# Designing a nanobody against a DUF4031 domain-containing protein

Target, a DUF4031 domain-containing protein from Betaproteobacteria: MAVYVDDECIEWRGKVWCHMVADTPEELHIFAARIGLKRVWFQSQSNYPHYDITLSVRGRALQLGAILADRPTLLSCARELKRQIAVQQEVPAAQLTLVF

Starting nanobody, numbered sequentially rather than by an antibody scheme: QVQLVESGGGLVQPGGRLRLSCAASGFTSRISLMQWYRQSPGTERELVAAISMRRGLTDYGDSVKGRFTISRDNAKTTVYLEMNSLKPEDTATYYCSADAGIRQYWGRGTQVTVSS

This is the structural model for those sequences.
Amino acid sequence: MAVYVDDECIEWRGKVWCHMVADTPEELHIFAARIGLKRVWFQSQSNYPHYDITLSVRGRALQLGAILADRPTLLSCARELKRQIAVQQEVPAAQLTLVF
Amino acid sequence: QVQLVESGGGLVQPGGRLRLSCAASGFTSRISLMQWYRQSPGTERELVAAISMRRGLTDYGDSVKGRFTISRDNAKTTVYLEMNSLKPEDTATYYCSADAGIRQYWGRGTQVTVSS
């Protein structure tokens, strides 16, 4: 299981940003929290779910075991994340409302 | 043999300037990103400056913005860090890094010491 970062640098609001994904949503969110990202920053509604990270955060991610990936790998991983998130959202609402 | 060779470090007084160079050689994949990091004893390594090699986009750590400038040569094999208005807080080992393909490469580092 792995966390991936790219080098597709995009300038926005005076900073340069790249992308972070992982093999599973659970790994992604645990790793993101470890490097100081907030869950609300996760781009869950994208066709390619991901976190946007600055180059500084990217450097910390790589130091903590994230893997540099090319664009095909990153996009394939993000598509699998979207599939897994969609499956998780199919949990019946009755199971979520039984407490109280 | 892939190599990143830093040079230009040294001892300088506060308010002084230095220029670091990082020469890349032996790469078989195109270099996409080159960066300068620094680390002082007892601290985490921090990003100082970065330049995307194809598009020339630059970014800087907050503590050096406005004082440091990253640039590259025409052949895109050497990057420079112009360091102006140096402060004692800038004392660190400065490391060059390059992303090429799916690998990240590091130089050995060069010492910068800012002291009276």

Every structure and outcome here was computed, and none was measured in an assay.

## The CDR3 loop

Arg103Glu/Gln104Leu changed two binder residues that only grazed the target, at Leu68 and Leu62 respectively. The predicted verdict was strongly detrimental, and the model could no longer place the binder reliably. Such faint contacts hardly explain this, though the charge reversal may have mattered.

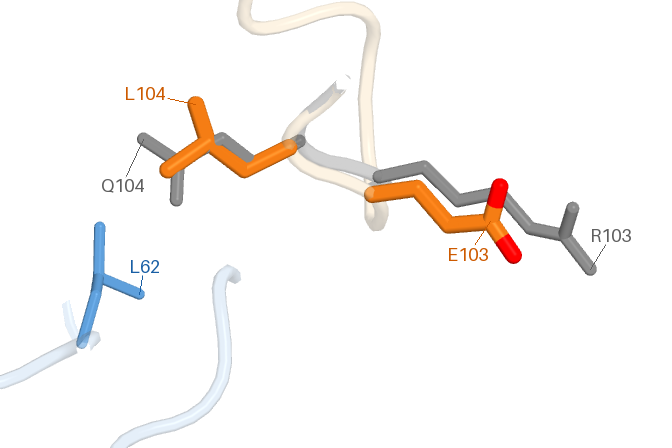
Arg103Glu/Gln104Leu laid onto the earlier pose near target Leu62, with old side chains gray, new ones orange and target residues blue. Only one of the repeated predictions is pictured each time, with dashes for its possible hydrogen bonds; the text follows the consensus of the predictions, so the two can differ.

Ile102Tyr put an aromatic ring where isoleucine had rested against target Ala69 and Asp70. Predicted binding trailed that of the best design so far. Tyrosine kept both contacts, but the binder's Arg55 and Tyr60 lost hydrogen bonds to target Cys9 and Lys15. The cost may have come from a small shift in the whole pose.

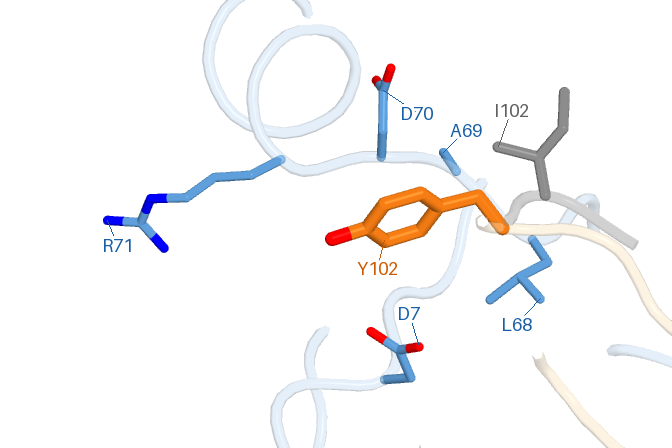
Ile102Tyr with target Asp7 and Leu68 through Arg71.

Ile102Pro replaced the same isoleucine, and in silico it looked like a major downgrade. No dependable pose emerged. Proline restricts the backbone and may have bent CDR3 away from target Ala69 and Asp70.

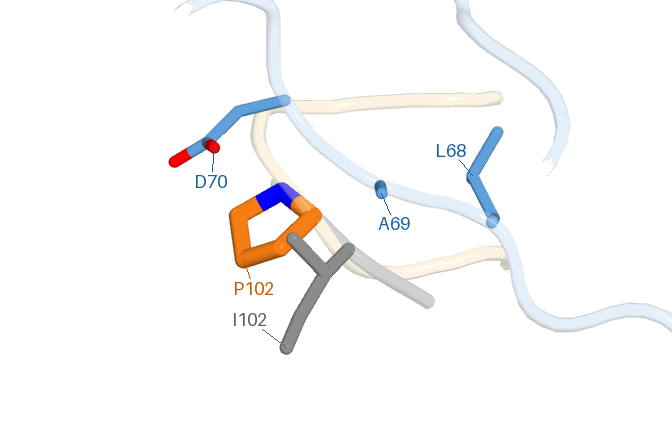
Ile102Pro with target Leu68, Ala69 and Asp70.

## CDR2 and its neighbors

Ser32Val/Ser52Thr altered two binder serines: Ser32 had hydrogen-bonded to target Asp7, and Ser52 had sat against target Cys9. With these changes, the binder likely ranked far below the best design so far, and its placement became uncertain. Valine cannot hydrogen-bond to a carboxylate, which is one possible cause.

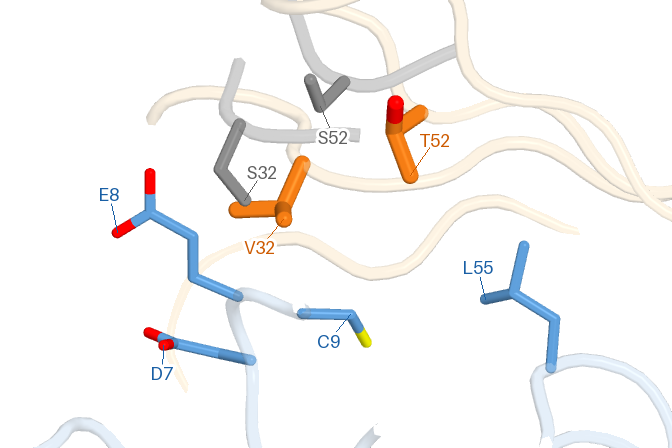
Ser32Val/Ser52Thr with target Asp7, Glu8, Cys9 and Leu55.

Ser52Pro/Arg103Lys paired a proline at the contact with target Cys9 with a conservative swap beside target Leu68. The binder was now predicted to bind much less readily and had no convincing pose. Proline may have distorted CDR2, although the lysine could also have contributed.

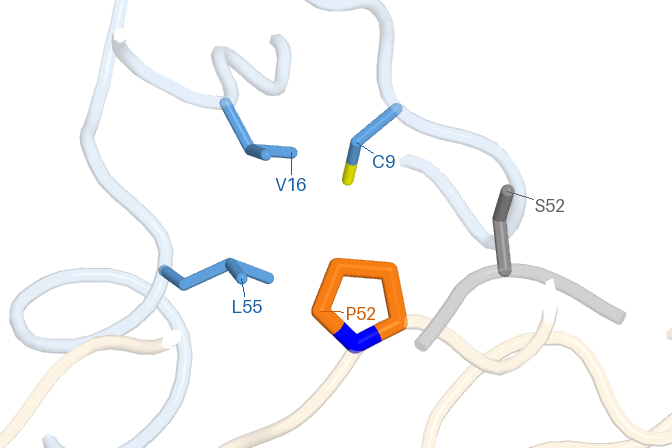
Ser52Pro with target Cys9, Val16 and Leu55.

Ser52Thr/Ile102Leu made modest changes at the contacts with target Cys9 and with Ala69 and Asp70. The computed verdict was inconsequential, so the starting design stayed. Thr52 held no consistent contact, while Leu102 also reached target Leu68. Threonine's acceptance here suggested that valine had been the larger problem in Ser32Val/Ser52Thr.

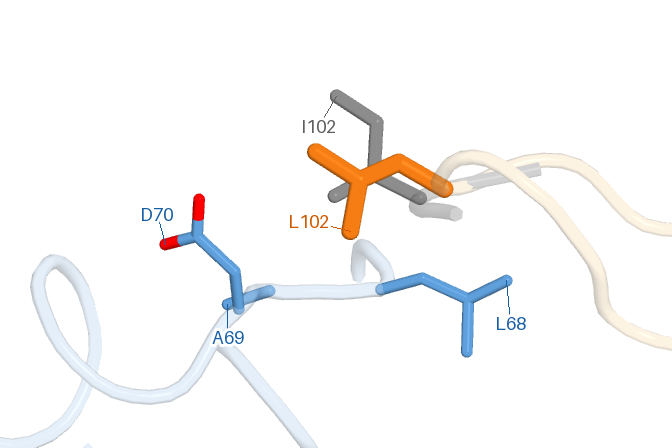
Ile102Leu with target Leu68, Ala69 and Asp70.

Asp59Leu/Asp99Met removed two binder acids. Asp59 had formed a salt bridge with target Lys15 and a hydrogen bond to the Val16 backbone. Asp99 had paired with target Arg58 and touched Leu68, while lying near the like-charged Asp7. Predicted binding fell far behind the best design so far, with no trustworthy pose. Hydrophobic side chains could replace neither salt bridge, a plausible reason.

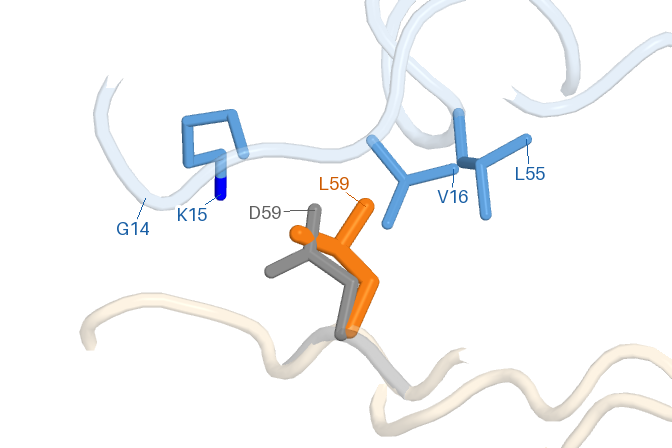
Asp59Leu laid onto the earlier pose, with target Lys15, Val16 and Leu55.

Ser32Val/Asp59Tyr changed the binder's polar links to target Asp7 and to Lys15 and Val16. Checked computationally, it looked like a steep downgrade, and the model settled on no clear complex. Losing either link could have been responsible.

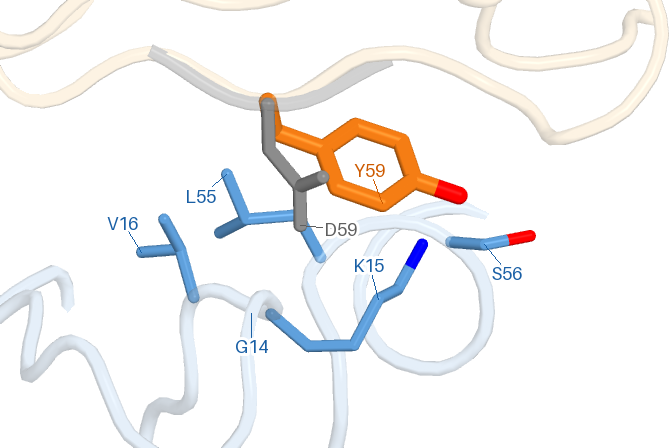
Asp59Tyr laid onto the earlier pose, with target Lys15, Val16, Leu55 and Ser56.

Ser52Glu/Thr58Asn replaced the serine against target Cys9 and a threonine that just brushed target Val16. This binder likely ranked well below the best design so far and lacked a reliable pose. Glutamate may have been too long, or too negative near target Asp7 and Glu8, but it was not tested alone.

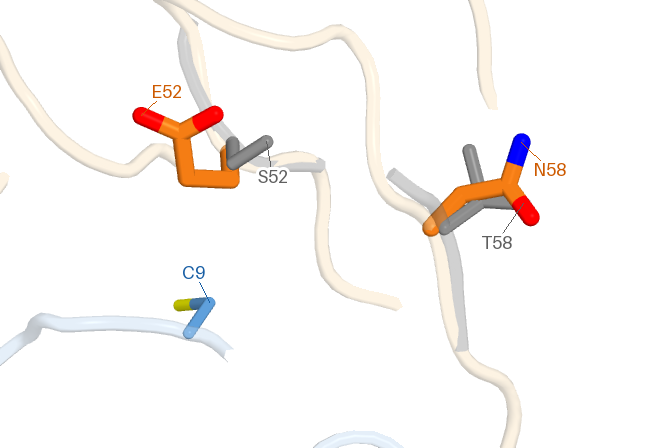
Ser52Glu/Thr58Asn laid onto the earlier pose, with target Cys9.

Thr58Tyr enlarged that same lightly touching threonine. The binder was predicted to bind the target more readily, and this variant became the best design so far. Tyr58 itself still only skimmed target Val16. However, binder Arg54 gained a salt bridge with target Asp7, and binder Arg55 a hydrogen bond to the target's Glu8 backbone, so tyrosine probably acted indirectly by repositioning CDR2.

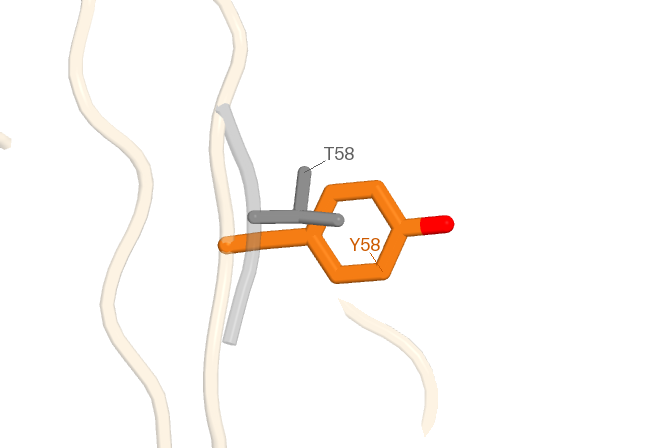
Thr58Tyr, with no target residue close enough to be drawn.

## Around target Asp7 and Arg58

Leu33Ile/Asp99Glu reshaped a leucine that by then lay loosely against target Cys9 and Arg58, and lengthened the acid paired with Arg58. The predicted verdict was strongly beneficial, and both changes were carried forward with Tyr58.

Ile33 nestled against target Asp7 and Cys9. Glu99 kept the salt bridge and the Leu68 contact, but was no longer close to the negative Asp7. The binder's Tyr37, Leu47 and Ala50 made new contacts with target Gly59 and Leu55, though some others went, including Arg54's salt bridge. Closer packing and less repulsion may both have helped, and neither change could be credited alone.

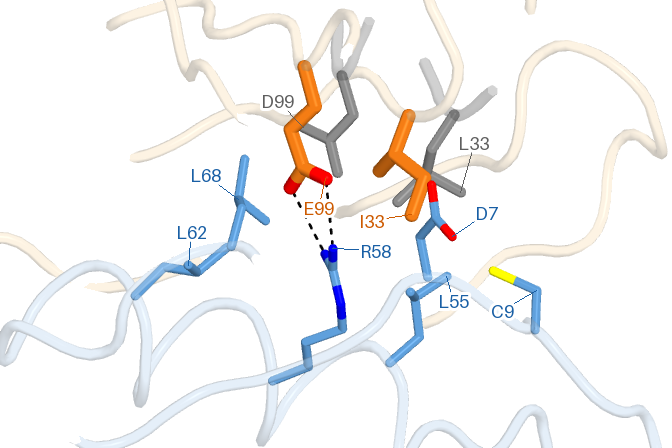
Leu33Ile/Asp99Glu with target Asp7, Cys9, Arg58 and Leu68.

## CDR2 against the target helix

Ala50Val/Asp59Asn changed two binder residues now resting on target Leu55. In the updated pose, Asp59 also hydrogen-bonded to the side chain and backbone of target Ser56. Modelled binding lagged far behind the best design so far, and the pose became unreliable. Valine may have crowded Leu55, or neutral asparagine may have been a poorer partner for Ser56.

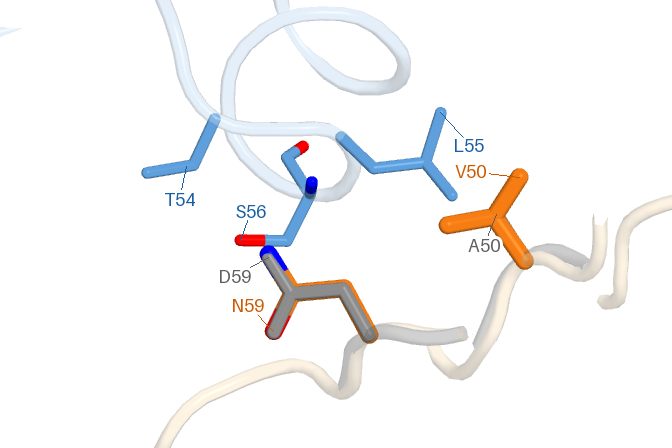
Ala50Val/Asp59Asn laid onto the earlier pose, with target Thr54, Leu55 and Ser56.

Asp59Phe changed only the aspartate that held target Ser56. In silico it looked like a severe downgrade, with no credible placement. Asp59 sat at the start of a target helix, where exposed backbone NH groups suit a small carboxylate. Phenylalanine probably failed because it added bulk and could not accept those hydrogen bonds.

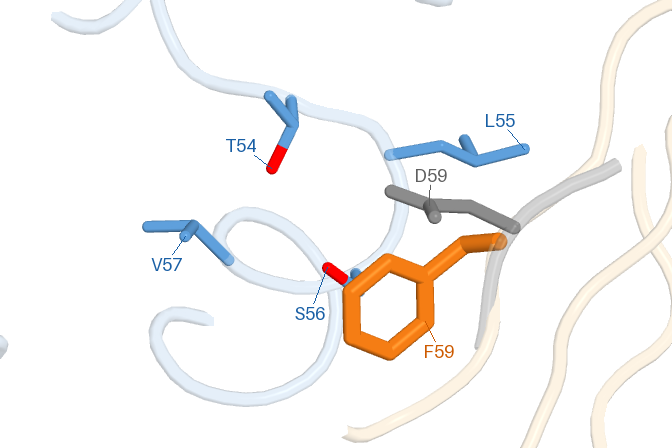
Asp59Phe laid onto the earlier pose, with target Thr54 through Val57.

Arg55Ser/Asp59Glu shortened the binder arginine bonded to target Cys9's backbone and extended the acid at target Ser56. The variant likely ranked far below the best design so far. Ser55 had no lasting contact, whereas Glu59 hydrogen-bonded to target Val16, Leu55 and Ser56, and binder Arg54 regained Asp7. Those bonds were apparently not enough. The missing arginine or the longer acid could have been the cause.

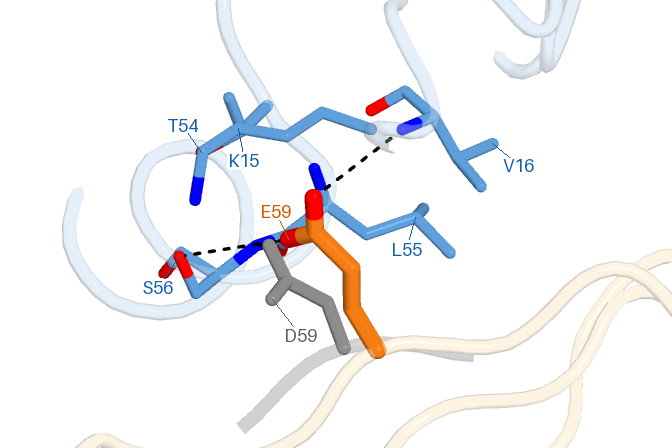
Asp59Glu with target Lys15, Val16, Thr54, Leu55 and Ser56.

Ala50Gln/Tyr58Arg replaced the alanine against target Leu55 and the tyrosine that grazed target Val16 and Leu55. The binder was expected to bind far less readily, and no well-defined complex appeared. Glutamine may not have fit the alanine's space, or losing tyrosine may have undone its effect on CDR2.

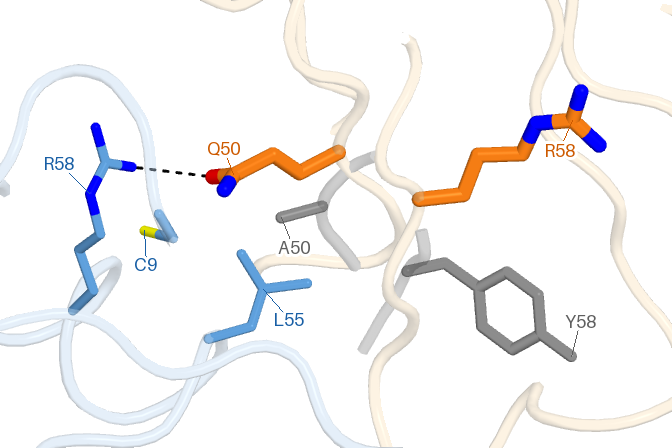
Ala50Gln/Tyr58Arg with target Cys9, Leu55 and Arg58.

## CDR1 and CDR3 together

Ser32Lys/Ile102Tyr changed a serine now only weakly touching target Asp7 and the isoleucine lying on target Leu68, Ala69 and Asp70. The computed verdict was beneficial, making this the best design so far. Lys32 formed a salt bridge with Asp7, although binder Ile33 lost touch with that residue, and Tyr102 kept isoleucine's contacts. Because Ile102Tyr alone had fared worse earlier, the lysine was the likelier source of the gain, but the surrounding design had also changed.

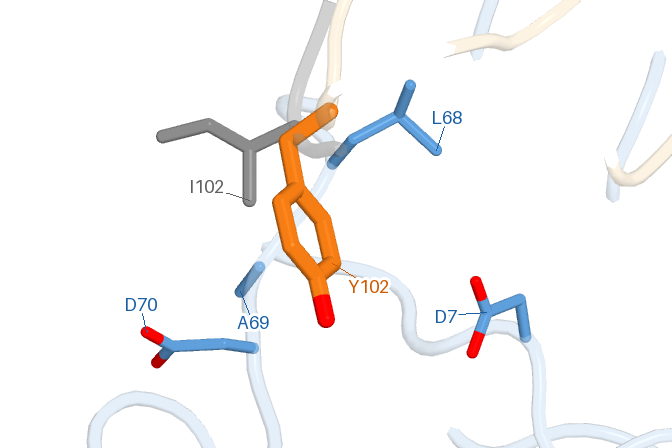
Ile102Tyr with target Asp7, Leu68, Ala69 and Asp70.

Ile33Val/Glu99Pro trimmed the side chain on target Cys9 and replaced the acid contacting target Arg58 and Leu68. Predicted binding fell far short of the best design so far, without a dependable pose. Proline removed the salt bridge and may have strained CDR3, while valine offered less packing surface.

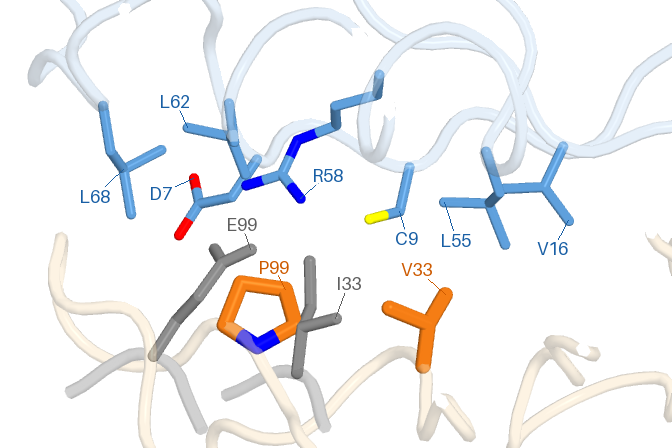
Ile33Val/Glu99Pro with target Cys9, Arg58 and Leu68.

## What the predictions favor

The best design overall carried Ser32Lys/Leu33Ile/Thr58Tyr/Asp99Glu/Ile102Tyr. It was predicted to bind far better than the start, with a confidently modelled interface.

Final nanobody: QVQLVESGGGLVQPGGRLRLSCAASGFTSRIKIMQWYRQSPGTERELVAAISMRRGLYDYGDSVKGRFTISRDNAKTTVYLEMNSLKPEDTATYYCSAEAGYRQYWGRGTQVTVSS

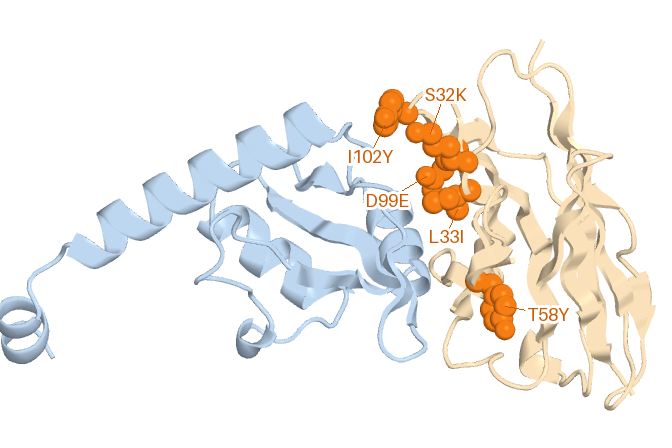
The final complex, with the target pale blue, the binder pale orange and side chains that differ from the start as orange spheres.

The predictions favor three polar anchors on the binder: lysine at 32 for target Asp7, glutamate at 99 for target Arg58, and aspartate at 59 for target Thr54 and Ser56. Every variant that replaced Asp59 or removed the acid at 99 fared far worse, although only Asp59Phe was tested alone.

Around these anchors, they favor binder Ile33 on target Cys9, Arg55 reaching that residue's backbone, and a small Ala50 against target Leu55. The binder's Tyr37, Arg45 and Leu47 covered the target helix from Ser56 to Gln63. Position 102 suited a sizeable hydrophobic or aromatic side chain over target Leu68 to Asp70, with tyrosine's value depending on context. Tyrosine was also favored at binder position 58, despite little direct contact.

Mostly on the evidence of paired changes, the predictions argue against proline at binder positions 52, 99 and 102, valine at 32, larger side chains at 50, and glutamate at 52 or 103.